# Side-chain swaps in a minibinder against mouse calcium and integrin-binding family member 4

The target was calcium and integrin-binding family member 4 from Mus musculus.

Target sequence: MGQCLRYQMQWEDLEEYQALTFLTRNEILCIHDTFLKLCPSGKHYKEATLTMDQVSSLPALRVNPFRDRICRVFSHDNVFSFEDVLGMASVFSEQACPSLKIEYAFRIYDFNENGFIDEEDLEEIVLRLLKSDDASEDLLMDVMHHVLSESDLDNDSMLSFSEFEHAMAKSPDFMNSFRIHFWGC

Starting minibinder: MEEARRKFLRYLEKFKRENPNGTRKEKIAAILALAYFVMAAKSESDEPGEEIDAEVRELYRLLMEALR

All structures and binding outcomes here were predicted by computation, and none was measured in an assay.

## Mutant 1: Ala33Met

Here Ala33Met raised predicted binding over the starting design. Ala33, in the binder's second helix, had rested against target Met168 and Phe174. Methionine kept the contact with Met168 and reached target Met175, so its longer, flexible side chain probably filled this hydrophobic patch more fully. The mutant became the template, the best design so far and the base for the next swap.

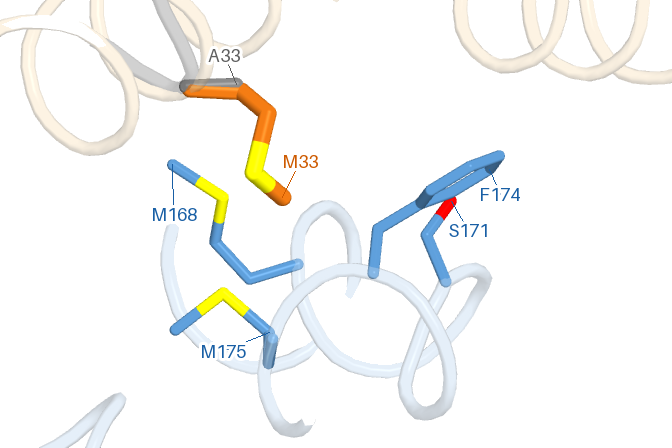
Ala33Met, with the old side chain in gray, the new one in orange, and target Met168, Ser171, Phe174 and Met175 in blue. Each close-up shows one of several predicted models, with close polar atoms joined by dashes; the discussion ignores those that don't recur across predictions.

## Mutant 2: Gly22Pro

The Gly22Pro variant showed improved predicted binding to the target. Gly22, in the loop before the binder's second helix, had made no lasting contact, whereas proline formed a hydrogen bond through its backbone to target Ser151. Nearby, binder Arg24 gained a salt bridge with target Asp152. Proline restricts a backbone that glycine leaves flexible, and it may have held the loop in a favorable shape. The swap joined the template.

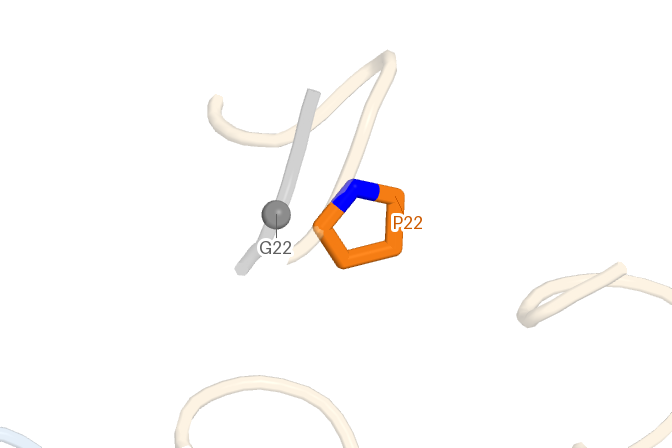
Gly22Pro, with no target residue near enough to be drawn.

## Mutant 3: Phe37Val

Against the target, the Phe37Val form was predicted to perform on a par with the template. Phe37, in the binder's second helix, had leaned on target Phe174, and the smaller valine touched both Phe174 and Phe178. An aromatic ring therefore seemed dispensable at this position. The template stayed as it was.

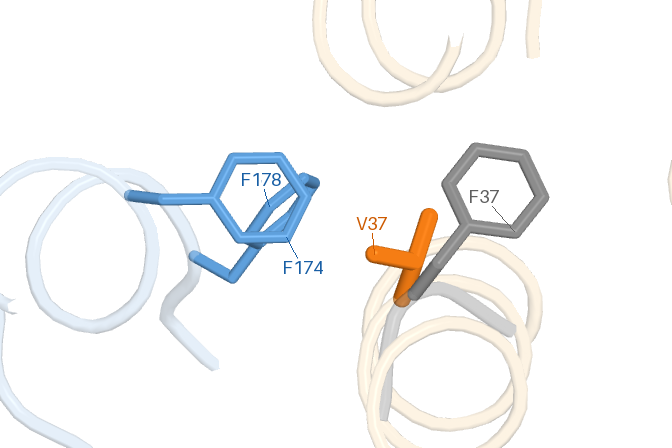
Phe37Val beside target Phe174 and Phe178.

## Mutant 4: Tyr11Glu

Relative to the template, Tyr11Glu made the modelled interaction neither stronger nor weaker. In the binder's first helix, tyrosine had lain against target Ser171. Glutamate hydrogen-bonded to that serine and touched target Phe174, while binder Met33 lost contact with target Met175. The gains and losses may have cancelled, and the swap was not kept.

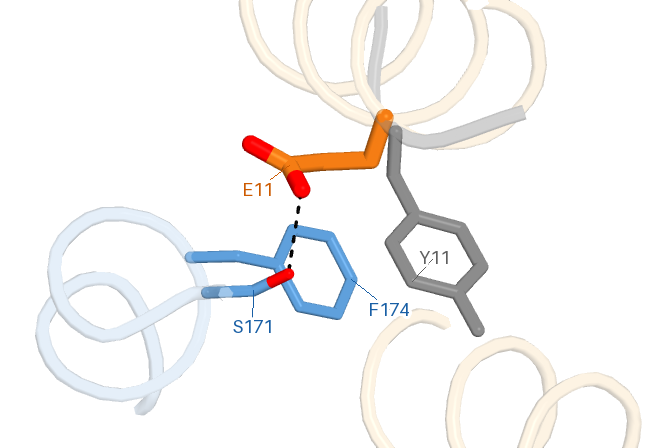
Tyr11Glu beside target Ser171 and Phe174.

## Mutant 5: Tyr36Lys

For Tyr36Lys, the verdict was a large loss of predicted binding. Tyr36, in the binder's second helix, had nestled among target Phe174, Met175 and Phe178, with hydrogen bonds to the Met175 backbone and, through its own backbone, to target Tyr109. Lysine retained only the packing against Met175 and Phe178. Placing a charge in such nonpolar surroundings probably carried a high cost in shed water. The template kept tyrosine.

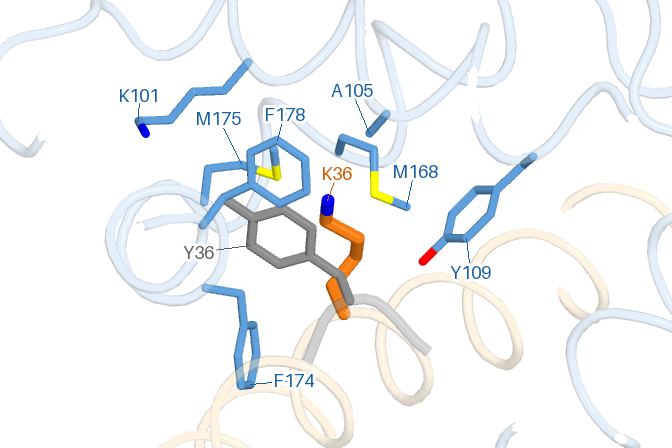
Tyr36Lys among target residues including Tyr109, Phe174, Met175 and Phe178.

## Mutant 6: Met33Arg and Ala40Ile

Here Met33Arg and Ala40Ile together kept predicted binding steady. Arginine still touched target Met168, but traded packing on target Phe174 and Met175 for hydrogen bonds to the backbones of Met168 and Ser171. Two turns along the helix, isoleucine extended alanine's contact with target Phe178 to Phe92, Arg179 and Ile180, while binder Tyr36 lost touch with Phe178. Either swap could have masked the other's effect, and neither was carried forward.

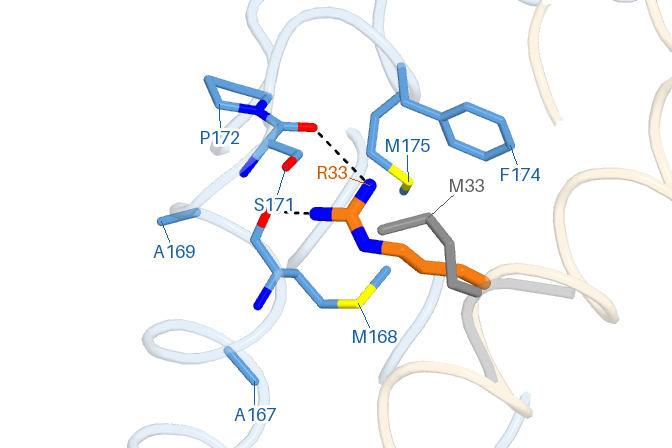
Met33Arg near target residues including Met168, Ser171, Phe174 and Met175.

## Mutant 7: Tyr11Arg

The Tyr11Arg variant showed greatly reduced predicted binding and was dropped. Arginine lay against target Ser171 just as tyrosine had, so the direct contact did not explain the loss. Elsewhere, binder Lys7 parted from target Phe174, and binder Met33 from target Met175. Since glutamate had been tolerated here, one possibility was that another positive charge sat poorly between binder Lys7 and Lys14 and near target Lys170.

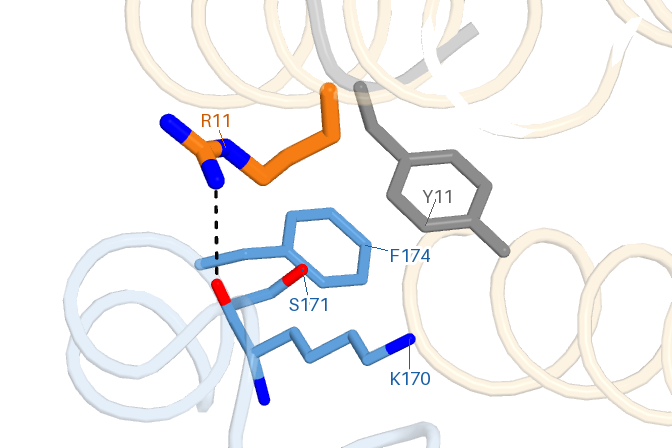
Tyr11Arg with target Lys170, Ser171 and Phe174.

## Mutant 8: Leu32Phe

Against the target, the Leu32Phe form was predicted to perform far worse than the template. Leu32, midway along the binder's second helix, had occupied a hydrophobic pocket formed by target Tyr109, Ile117, Ile125 and Phe164. Phenylalanine also reached target Leu122 and Leu159, but the hydrogen bond from its backbone to Tyr109 disappeared. The rigid ring was probably too bulky to let the helix seat properly, even though it touched more of the pocket. Leucine stayed.

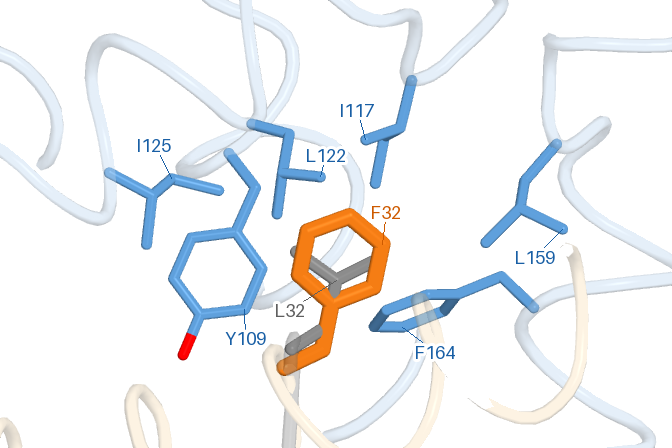
Leu32Phe among target Tyr109, Ile117, Leu122, Ile125, Leu159 and Phe164.

## Mutant 9: Lys27Tyr and Tyr36Ile

Relative to the template, Lys27Tyr with Tyr36Ile left the computed interaction about as strong as before. Lys27, early in the binder's second helix, had hydrogen-bonded to target Ser151 and the Val147 backbone; tyrosine instead rested on target His146. Binder Ile36 lost its predecessor's hold on target Met175, but kept the backbone bond to Tyr109 and the packing against Phe174 and Phe178. Compared with Tyr36Lys, this suggested that nonpolar character mattered more than the ring, although the paired swap left that uncertain. Neither was adopted.

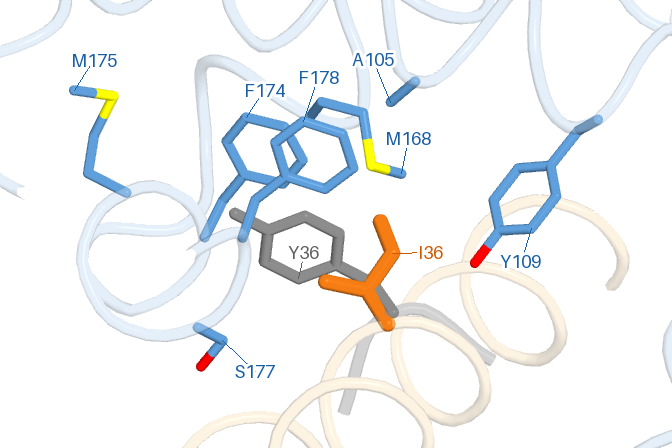
Tyr36Ile among target residues including Tyr109, Phe174, Ser177 and Phe178.

## Mutant 10: Lys27Tyr and Ile31Met

The verdict on Lys27Tyr with Ile31Met was a loss of predicted binding. Tyrosine again gave up lysine's hydrogen bonds, this time lying against target His146 and Val147. One turn along, methionine shifted the contacts of binder position 31 from target Leu122 and Met144 to Val126 and Val147. Binder Arg24 and Lys25 also lost salt bridges to target Asp152 and Asp156, respectively. Neither swap was tested alone, so the loss could not be assigned, and the template was unchanged.

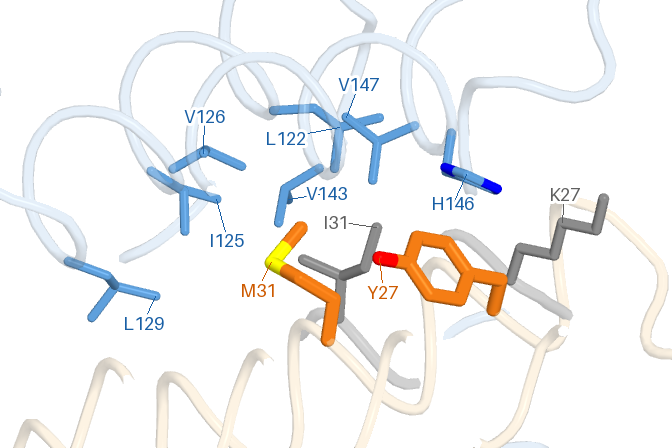
Lys27Tyr and Ile31Met near target residues including Leu122, Val126, His146 and Val147.

## Mutant 11: Glu18Trp and Arg24Lys

Here Glu18Trp and Arg24Lys lowered predicted binding. Glu18, late in the binder's first helix, had only grazed target Lys170, and tryptophan found no stable partner. In the second helix, lysine preserved arginine's salt bridge to target Glu119 and its contact with Leu148, but no longer engaged Asp152 or Ser151. Losing arginine's broad charged head, or exposing a large hydrophobic ring, could each have contributed. Both swaps were discarded.

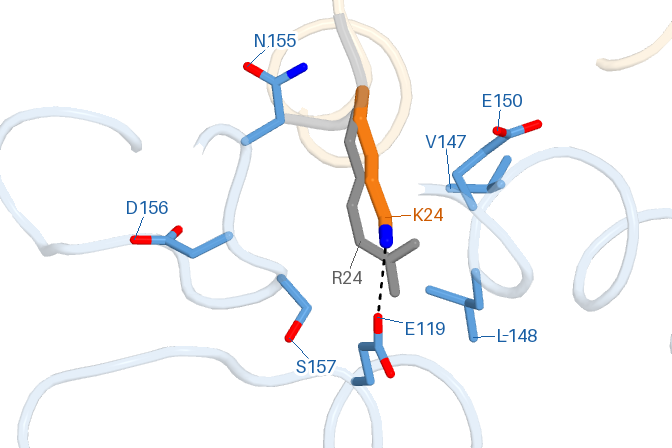
Arg24Lys near target residues including Glu119, Val147, Leu148 and Asp156.

## Mutant 12: Met33Lys and Phe37Gly

The variant carrying Met33Lys and Phe37Gly showed improved predicted binding. Lysine preserved methionine's packing against target Met168, Phe174 and Met175 and added hydrogen bonds to the target backbone at Met168, Lys170 and Ser171. A hydrocarbon stem with a charged tip seemed well suited to a greasy patch edged by carbonyls.

Glycine, one turn away, only brushed target Phe174 and Phe178, and removing the ring may have given neighboring side chains room to settle. The gain belonged to the pair, and both swaps entered the template alongside Pro22.

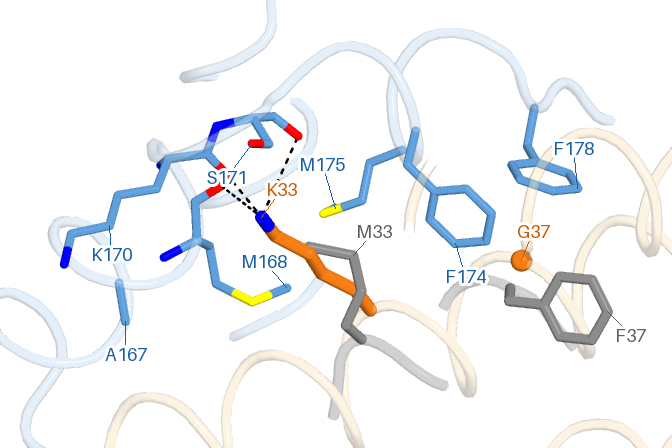
Met33Lys and Phe37Gly with target residues including Met168, Lys170, Ser171, Phe174 and Phe178.

## Mutant 13: Glu44Thr

Against the target, the Glu44Thr form was predicted to perform worse than the new template. Glu44, at the end of the binder's second helix, had stretched along target Arg179, Ile180 and His181, hydrogen-bonding to the histidine's side chain and backbone. Threonine scarcely reached these residues, and binder Met39 lost its backbone hydrogen bond to target Asn64. Glutamate's length, and perhaps its charge, appeared to matter, and it was retained.

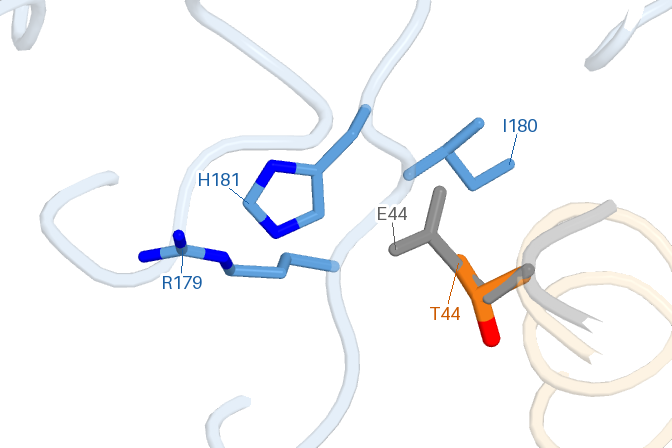
Glu44Thr beside target Arg179, Ile180 and His181.

## Mutant 14: Gly37Phe and Ala41Val

Relative to the template, Gly37Phe with Ala41Val made the modelled interaction much weaker. The restored ring met target Phe174, while binder Lys7 lost its contact with that residue. One turn further on, binder Ala41 had skimmed target Phe178, and valine made no persistent contact. The added bulk may have crowded this face of the helix now that binder Lys33 was present, and valine also favors helices less than alanine does. These effects could not be separated, and the pair was rejected.

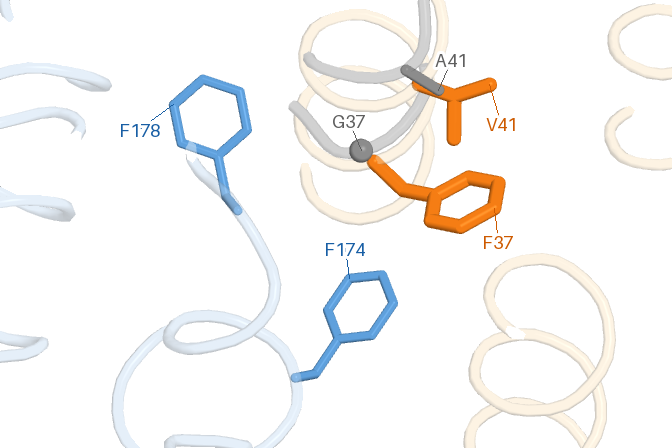
Gly37Phe and Ala41Val beside target Phe174 and Phe178.

## Mutant 15: Tyr11Met

For Tyr11Met, the computed verdict was a loss. In this template, tyrosine had touched both target Ser171 and Phe174. Methionine kept only Phe174, and binder Glu18 lost its hydrogen bond to Ser171. Engaging the serine may have helped, as the tolerated glutamate suggested, but the arginine mutant had shown that touching it was not sufficient. Tyrosine remained.

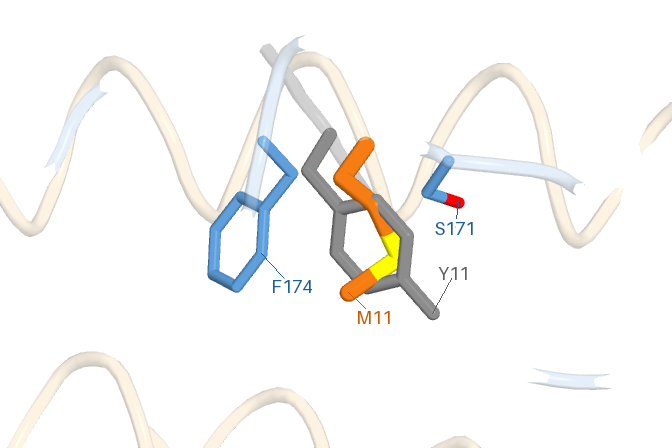
Tyr11Met beside target Ser171 and Phe174.

## Mutant 16: Tyr11Glu and Lys42Met

Here Tyr11Glu and Lys42Met together lowered predicted binding. Glutamate again hydrogen-bonded to target Ser171 and touched Phe174. Late in the second helix, methionine rested on target Pro65 as lysine had. Elsewhere, binder Glu18 lost its bond to target Ser171, and binder Glu26 its salt bridge to target Lys170. Tyr11Glu had been neutral alone, but in an earlier template, so Lys42Met could not safely take the blame. Neither swap was kept.

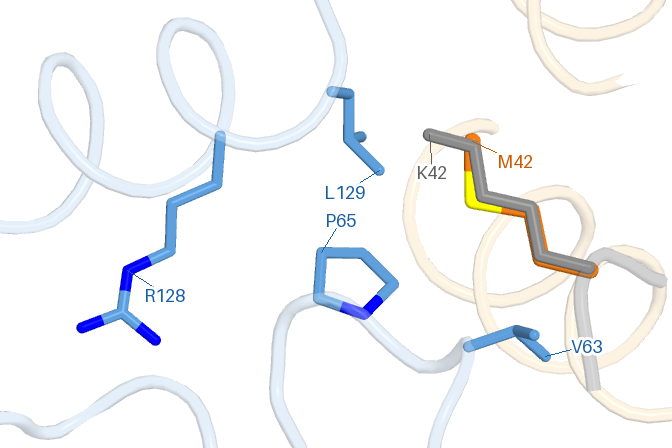
Lys42Met with target Val63, Pro65, Arg128 and Leu129.

## Mutant 17: Tyr60Leu

The Tyr60Leu variant showed reduced predicted binding. From the binder's third helix, tyrosine had covered target Leu129 and Leu139. Leucine kept Leu139 but exchanged Leu129 for Leu130 and Val143, while binder Ile31 lost its own contact with Val143. Both side chains suit a nonpolar surface, so the ring's reach and flat shape probably made the difference. The template kept tyrosine.

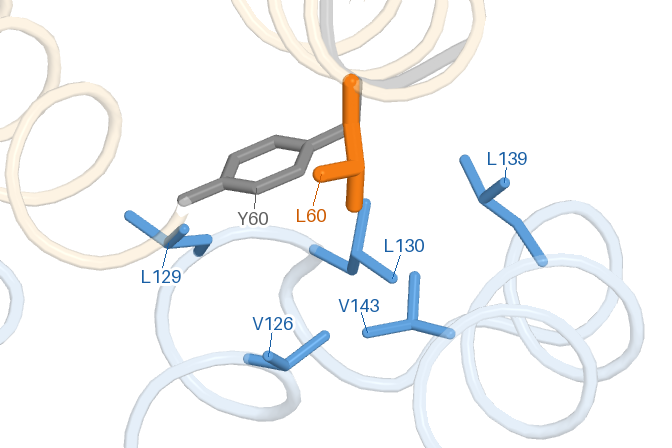
Tyr60Leu among target Val126, Leu129, Leu130, Leu139 and Val143.

## Mutant 18: Lys7Glu

Against the target, the Lys7Glu form was predicted to perform worse than the template. Lys7, in the binder's first helix, had run along target Phe174, Ser177 and Phe178 and hydrogen-bonded to the Ser177 backbone. Glutamate bonded to the serine's side chain instead and lost Phe174. It is shorter than lysine and cannot donate a hydrogen bond to a backbone carbonyl, which plausibly explained the loss. The swap was not kept.

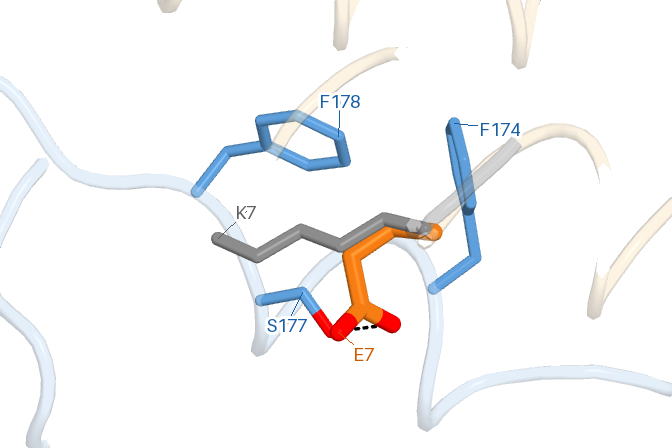
Lys7Glu beside target Phe174, Ser177 and Phe178.

## The best design

Mutant 12 ranked highest, with far better predicted binding than the start and a confidently modelled interface. It differed from the start by Gly22Pro, Ala33Lys and Phe37Gly.

Final sequence: MEEARRKFLRYLEKFKRENPNPTRKEKIAAILKLAYGVMAAKSESDEPGEEIDAEVRELYRLLMEALR

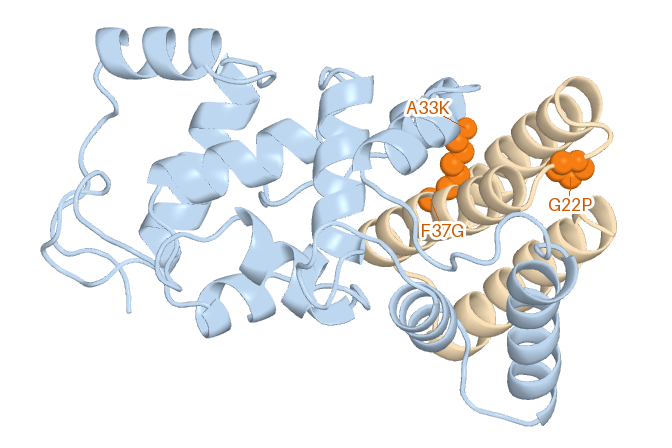
The whole final complex, with the target in pale blue, the binder in pale orange and the side chains that differ from the start as orange spheres.

## What the predictions favored for this target

The binder's second helix carried most of the interface. At its center, the predictions favored leucine at position 32, in the pocket around target Tyr109 and Phe164, and a largely nonpolar residue at 36, where tyrosine served and isoleucine was tolerated in a pair. Position 33 favored a long side chain able to reach target Met168 and Met175. It did best as a lysine that also bonded to the target backbone, combined with glycine at 37.

Around this core, the models favored proline at binder position 22 and long polar side chains at the edges: Lys7 toward target Ser177, Glu44 toward target His181 and, less certainly, arginine at binder position 24. Tyrosine was preferred to leucine at 60, and nothing tried at 11 surpassed the tyrosine there.

The predictions argued against a bulky ring at binder position 32, positive charge at 11 or 36, methionine at 11, shorter side chains at 7 or 44, and added bulk at 37 and 41 together. Matching each site's size and polarity appeared to matter more than simply touching more of the target.